Scientist: A methionine on the N-terminal strand of our target, a CYTH domain-containing protein from Nitrosomonadales, lies at the centre of the site covered by a 93-residue minibinder.

The target sequence is: MESIYLMHTEIELKLLINKADIPALMNHPLLNGINSERKSLRNIYLDTPDLTLVKQKMAFRMRLVDSLWIQTVKGGGKVEGGLHQRNEWEVEVEGEKPDFEKLAQSPWYSVFTPEVQDAMMPVFETNFWRTTWLLELPRGVVELALDVGEIQVSNLTEPICEVELELKSGEPEALFELAELLNKTVTLQTEDKSKAERGYALFAKSKSLKSV

The starting binder is: GKLILKSTVDDKKKHRFLQLVMEALGKFRMVVRAVKKPNPDGSDIPIYAFSFIFDLDKLSEKEQKELIERAEKLREKLKKMGGSMPELDISIE

Folding the sequences together gives this model.
């Protein structure tokens, strides 16, 4: 049996943007002449009722993009000053149900015991539009992503309005240099919380309200 | 062109081996092909044939040199670990 997946360390700078400043970002001179791509991303995050994955600083999600389901595990790494470094494994799967057999060959499969697999359930969703530009800079190639949408748990929602600068090649310094240039005209604030961390917080809030 | 790293590792060493690969080469995006096989020694411990594939056409000359250097250093590290870790075969297509 053969498995094919994508593996790398994702390195990105996460920045909050006010919704009112989005036009200034989209018209920024650094983006002039660069074609953007815009995609709708639906993400279903799964964990056990005991939150086995998040307790180990891992996240498991099923993402729908371009009519394709992509199964992603993120784990390990660190966050400091808005810079997120996480190990990432992705594989295309046929539907929205997890395919744990494809995970068997990942470096972190030991967390997904049969008991964990059987207990996996949706905990929250994120749904957002992602607009991306690919920037070739002196110190690297950076993907700028503008994410606008929401995090959803039961009846609760929380807005997503953020910029991610993902290092595609080169040095992490390219991310901070780009952020500095953008900040000359667009207010951007570093964010240490991932969408997943915010989703788990909203999930916890939803559980507290239901217990009443 | 492509840089291709190949190795065969049993299931007991798989986790540590893959973490070493990610630690050394995770900066670079890789496609991993993995084939699970029965152990030829007849034990219940399966073996995995891994291919780690890097698309050199998406990398600058500086990045290609760094990737190759890191791959060679990883191979040397695995050799120094002896029989506890598998050997790594490196090729360019």

Colleague: That is target M7. The binder's second strand pairs with that target strand, while its first helix rests against M7 and the region around target P107. All the structures and binding effects we discuss are computed, and none is measured.

Scientist: What about K14F, L18K and F50W? In the first helix, K14 hydrogen-bonds to target A104 and L18 lies against S106 and P107. Third-strand F50 grazes target Y5 and Q105.

Colleague: The variant ranks worse. F14 meets target Q105, K18 bonds to the Q105 and S106 backbones, and W50 reaches W89. Those bonds may not repay the loss of leucine's nonpolar packing.

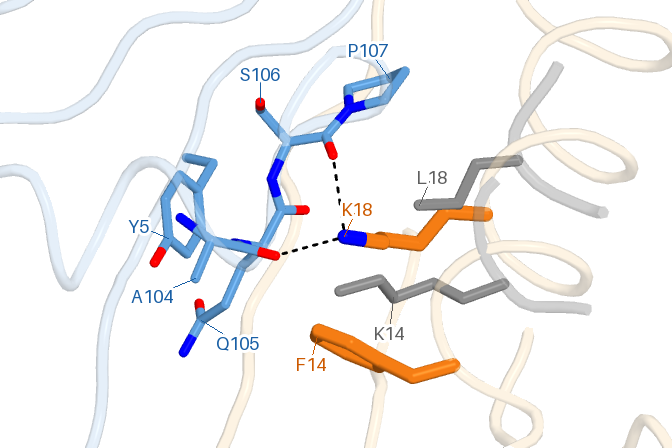
L18K and K14F near target A104, Q105, S106 and P107, with old side chains gray, new ones orange and target residues blue. Here and below, any dashes link polar atoms that lie close in one sampled model; the text counts only contacts that most of the models share.

Scientist: And M30F, R33Y and V35I, on the pairing strand? M30 pairs with target M7, R33 salt-bridges to E2 and touches I4, and V35 rests on E2.

Colleague: The predicted effect is strongly negative. No reliable arrangement of the complex emerges, so contacts cannot explain why.

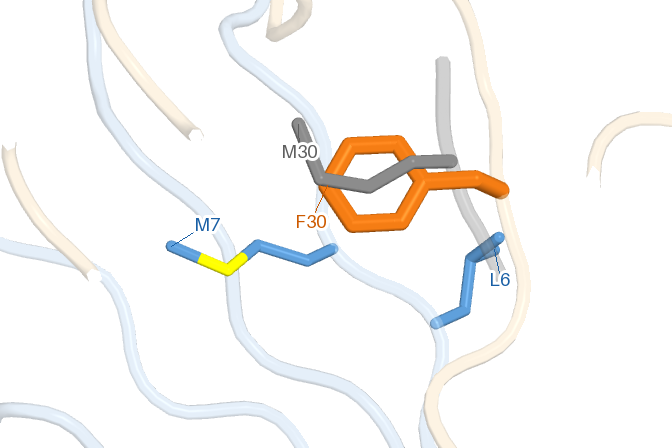
M30F beside target L6 and M7.

Scientist: How do H15N, A34I and E63D fare? H15 touches target P107, A34 pairs with S3 and touches Q105, and second-helix E63 contacts S169 and G170.

Colleague: The ranking is about unchanged, so the parent sequence, our best so far, stays. N15 meets target Y109, I34 adds Y5 and W89, and D63 keeps G170. Packing lost elsewhere may offset the gains.

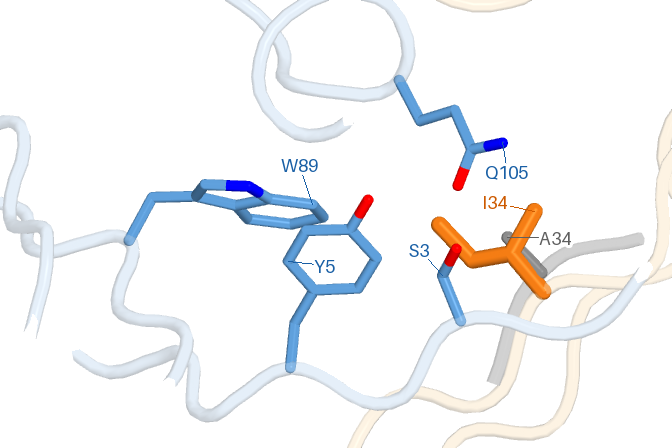
A34I among target S3, Y5, W89 and Q105.

Scientist: Suppose A34I comes with K27G, F28Y and V32M? Loop residue K27 and neighbouring F28 only brush the target, while V32 pairs with target Y5 and touches M7.

Colleague: The calculation disfavors that. M32 keeps the same partners and I34 adds target Y5, but binder K36 loses its pairing with target M1. Extra bulk may disturb the strand's end.

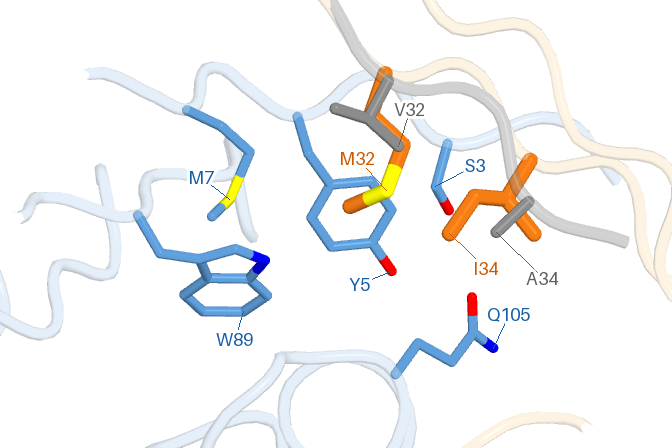
V32M and A34I near target S3, Y5, M7 and Q105.

Scientist: What of G1K, H15S, V35I and E63D? G1 has no lasting contact, H15 touches target P107, V35 touches E2, and E63 reaches S169 and G170.

Colleague: This variant ranks better and becomes the parent sequence. K1 stays free and I35 still meets target E2, while S15 and D63 only skim their neighbours. A smaller residue may suit the spot beside target P107, but the contacts offer no clear explanation.

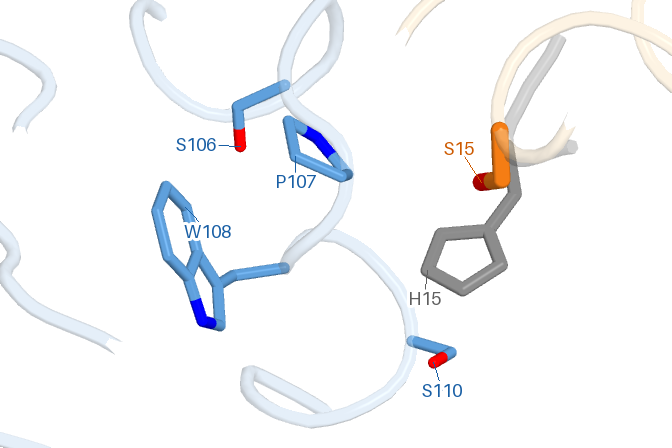
H15S near target S106, P107, W108 and S110.

Scientist: Take M30K, F50I and F52L. Both M30 and third-strand F52 lie against target M7, and F50 is marginal.

Colleague: They are predicted to impair binding. K30 retains its pairing and packing with target M7, but I50 and L52 make no steady contact. Thinning the nonpolar cover around that methionine is a plausible cost.

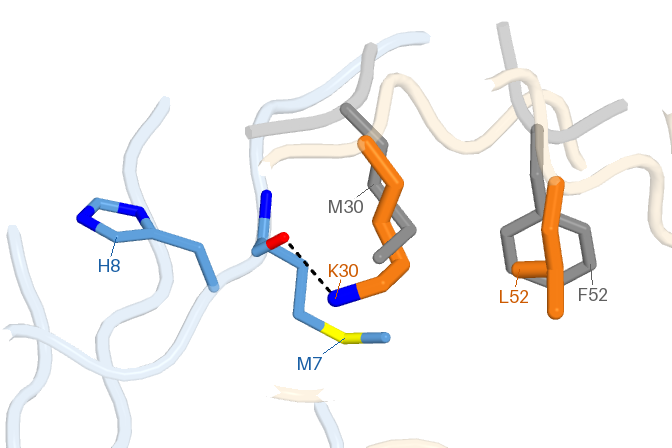
M30K and F52L beside target M7 and H8.

Scientist: What happens with M22F, R29K and V31Y? First-helix M22 sits against target M7, H8 and N87. On the strand, R29 hydrogen-bonds to target H8 and V31 touches L6.

Colleague: The predicted effect is negative. F22 adds target E88 and P107, and both K29 and Y31 touch L6, but the bond to H8 disappears. That loss or the added aromatic bulk could be responsible.

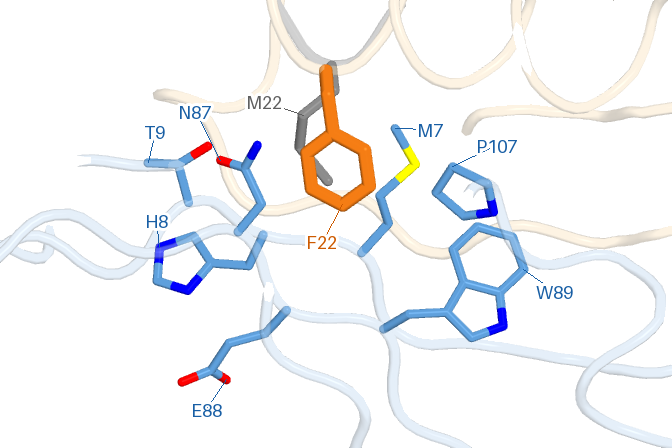
M22F among target M7, H8, N87, E88 and P107.

Scientist: And K14N, A34S and I47V? K14 contacts target A104 and Q105, A34 lies against Q105, and I47 has no stable partner.

Colleague: The calculation favors them, and all are carried forward. N14 keeps the bond to target A104, while S34 stays paired with S3 and now hydrogen-bonds to Q105. That small hydroxyl may help, though binder L18 and Q19 also gain packing.

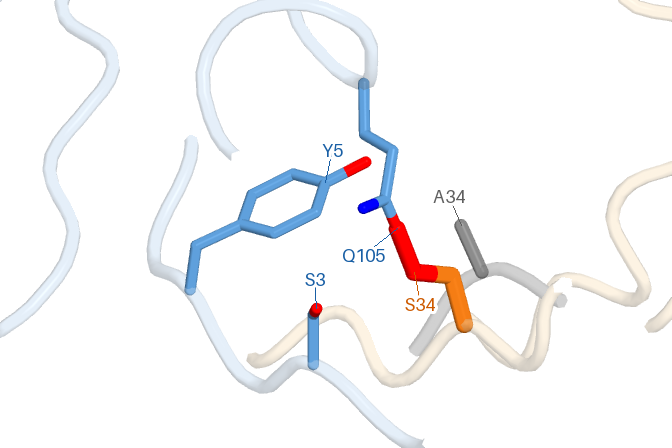
A34S beside target S3, Y5 and Q105.

Scientist: How about K27F, S34G and D63T? S34 has that bond to target Q105, K27 skims T9 and G170, and D63 skims S169 and G170.

Colleague: That ranks worse. F27 finds target I11, but T63 loses contact and G34 keeps only its backbone pairing. Glycine gives up the hydroxyl and may also loosen the strand.

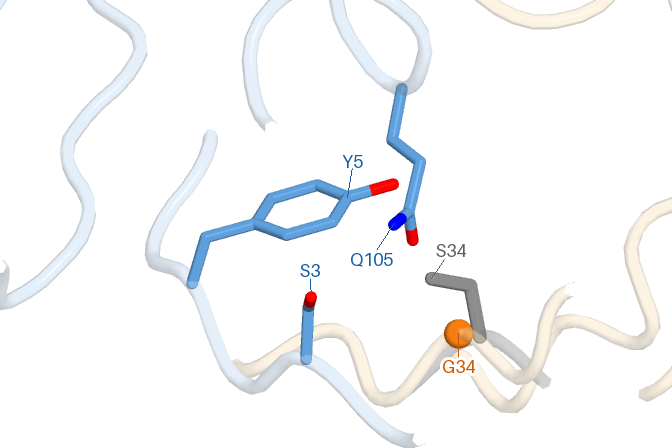
S34G beside target S3, Y5 and Q105.

Scientist: Consider R29D, F52Y and K62R. In this parent sequence, R29 bonds to target H8 and salt-bridges to E166, F52 touches M7, and K62 salt-bridges to E171.

Colleague: The combination is disfavored by the calculation. Y52 and R62 keep their partners, whereas D29 merely touches target H8. I suspect the short, acidic aspartate, which preserves neither arginine's hydrogen bond nor its salt bridge.

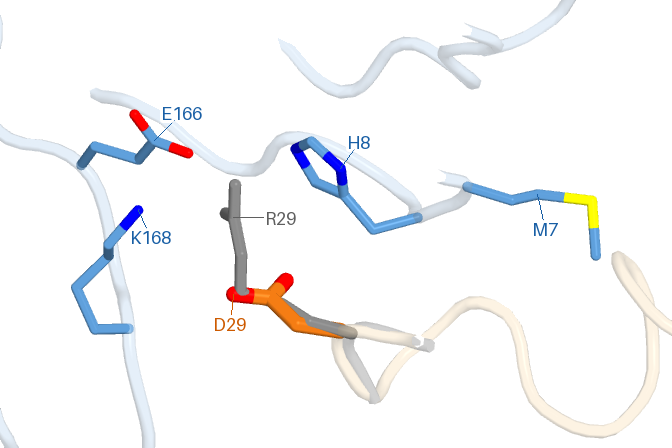
R29D near target H8, E166 and K168.

Scientist: What do D11E and F50N do? First-helix D11 hardly reaches target Y109, and F50 just grazes Y5.

Colleague: They are predicted to improve binding and join the parent sequence. E11 has no steady contact and N50 still grazes target Y5, while binder N14 loses its bond to A104 and V32 its contact with M7. The contacts leave this gain unexplained.

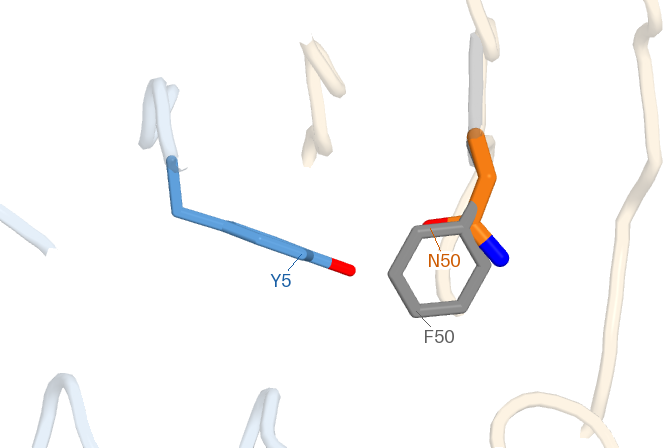
F50N beside target Y5.

Scientist: And N14K, S15H and M22F, in the first helix? N14 skims target A104 and Q105, S15 now bonds to the P107 backbone, and M22 meets M7, H8 and N87.

Colleague: This variant ranks far worse. K14 bonds to target A104, H15 trades the P107 bond for packing, and F22 adds W108. Binder L18 and V31 lose contacts, suggesting that the larger residues shift the binder.

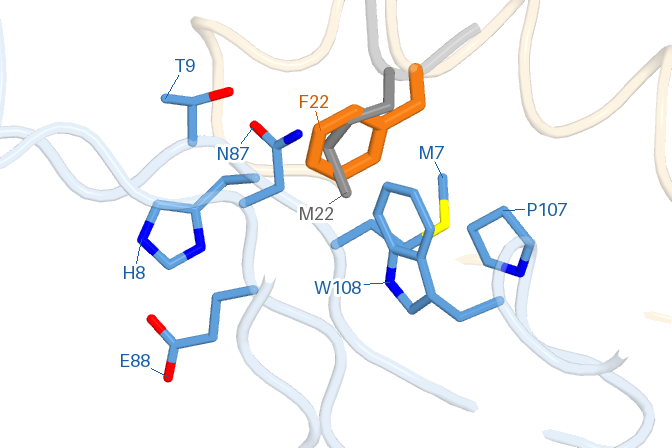
M22F among target M7, H8, N87 and W108.

Scientist: What about V31T with R33E? V31 rests on target L6, and R33 on I4 while bridging to E2.

Colleague: Their predicted effect is negative. T31 still touches target L6, but E33 puts a negative charge beside E2, and binder S34 loses its bond to Q105. Turning attraction into repulsion probably contributes.

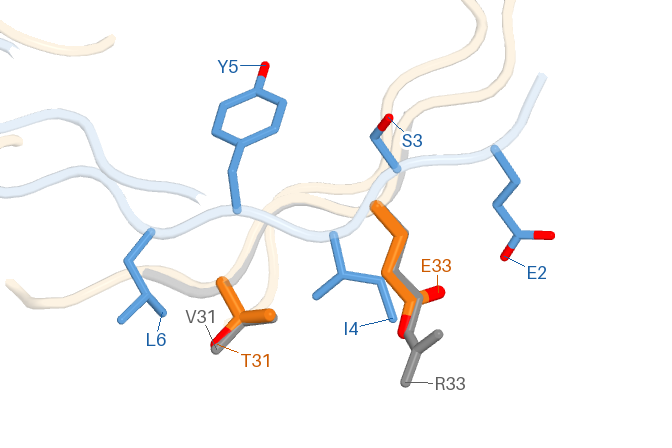
R33E and V31T along target E2, I4 and L6.

Scientist: Suppose we have S15I, M22S and V32W. S15 bonds to target P107, M22 covers M7, H8 and N87, and V32 lies against Y5.

Colleague: The calculation strongly disfavors it. I15 meets target Q105 and Y109 instead of bonding to P107, W32 adds M7 and W89, and S22 makes only glancing contact. Serine is probably too small to fill methionine's place, though the other replacements may hurt too.

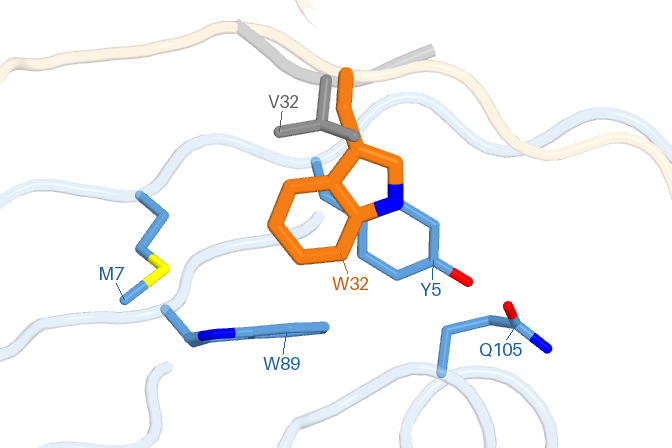
V32W among target Y5, M7, W89 and Q105.

Scientist: How does M22F fare with S34I? M22 has those same partners, and S34 bonds to target S3 and Q105.

Colleague: The pair is predicted to impair binding greatly. F22 adds target E88 and P107, and I34 adds Y5 and W89 but cannot bond to Q105. Binder V31 and V32 lose packing against target L6 and Y5, so bulk may be displacing the strand.

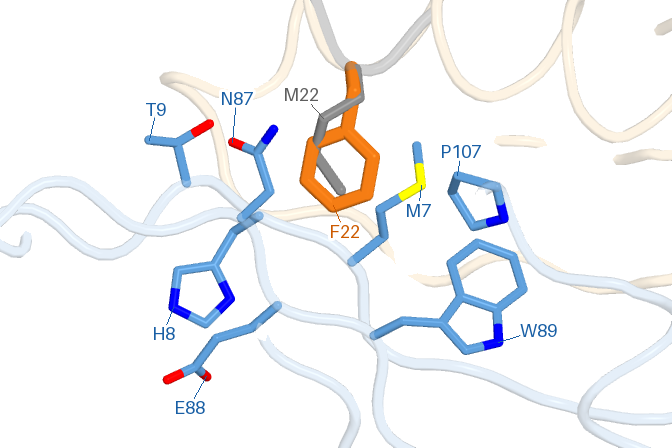
M22F near target M7, H8, N87, E88 and P107.

Scientist: And K27R with R29F? K27 brushes target T9 and G170, while R29 engages H8 and E166.

Colleague: It ranks worse. R27 gains a bond to the target's G170 backbone, but F29 only leans on H8. Again, the lost polar interactions at binder position 29 seem to matter.

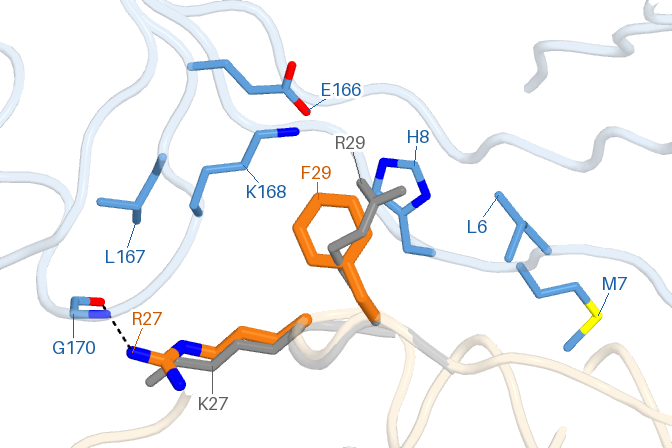
R29F and K27R near target H8, E166, K168 and G170.

Scientist: What follows from L18E and N50M? L18 lies across target S106 and P107, and N50 grazes Y5.

Colleague: A large negative effect is predicted. E18 bonds to target Y5 and keeps P107, but binder Q19 loses its hold on P107, and M50 stays marginal. Partly burying a charge where leucine sat is the likely penalty.

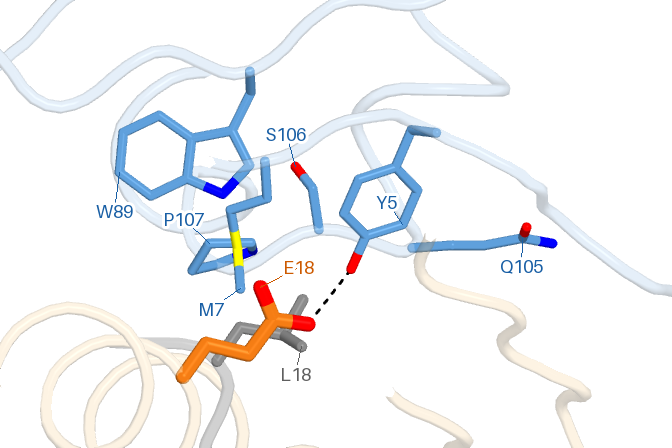
L18E near target Y5, S106 and P107.

Scientist: What about N14P, S34N and N50H? N14 and N50 only skim the target, while S34 bonds to target S3 and Q105.

Colleague: That variant ranks far worse. P14 and H50 contact target Q105, but N34 pairs with M1 instead of S3, and binder R29 loses its bridge to E166. The strand appears to slip, and proline may also distort the helix.

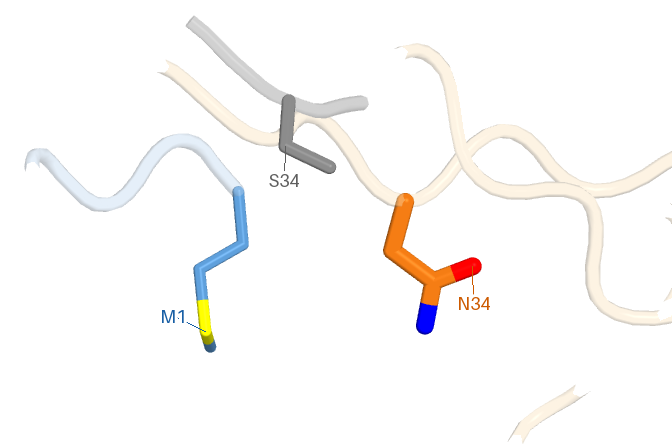
S34N near target M1, with the old binder laid onto the new pose.

Scientist: Which design is best overall?

Colleague: The one carrying G1K, D11E, K14N, H15S, A34S, V35I, I47V, F50N and E63D. It ranks far better than the start, and its interface is confidently predicted.

Its sequence is: KKLILKSTVDEKKNSRFLQLVMEALGKFRMVVRSIKKPNPDGSDIPVYANSFIFDLDKLSEKDQKELIERAEKLREKLKKMGGSMPELDISIE

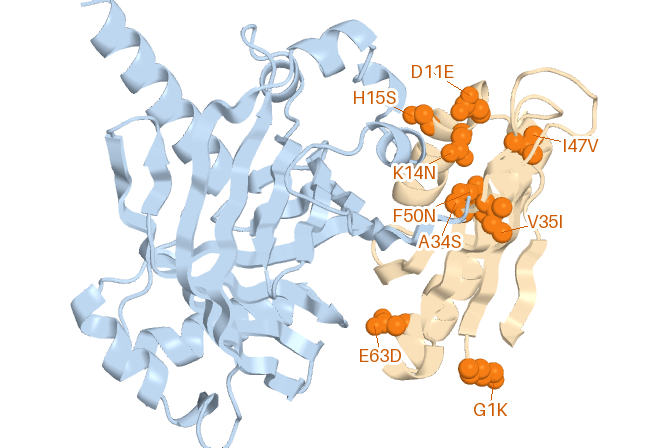
The final complex, with the target pale blue, the binder pale orange and side chains that differ from the start as orange spheres.

Scientist: So what does this target want from a binder?

Colleague: The predictions favor backbone pairing from binder G26, M30, V32 and S34 to target T9, M7, Y5 and S3, with binder M22 and M30 giving M7 flexible, nonpolar cover. They favor arginines at binder positions 29 and 33, facing target E166 and E2, and leucine at 18 against target S106 and P107. Small hydrogen-bonding serines suit binder positions 15 and 34, beside target P107 and Q105.

Because the replacements come in groups, these individual preferences are inferences. The predictions argue against charge at binder position 18, phenylalanine or serine at 22, larger residues at 32, and losing either arginine. Extra contacts from bulky side chains repeatedly bring no predicted benefit when existing ones are lost.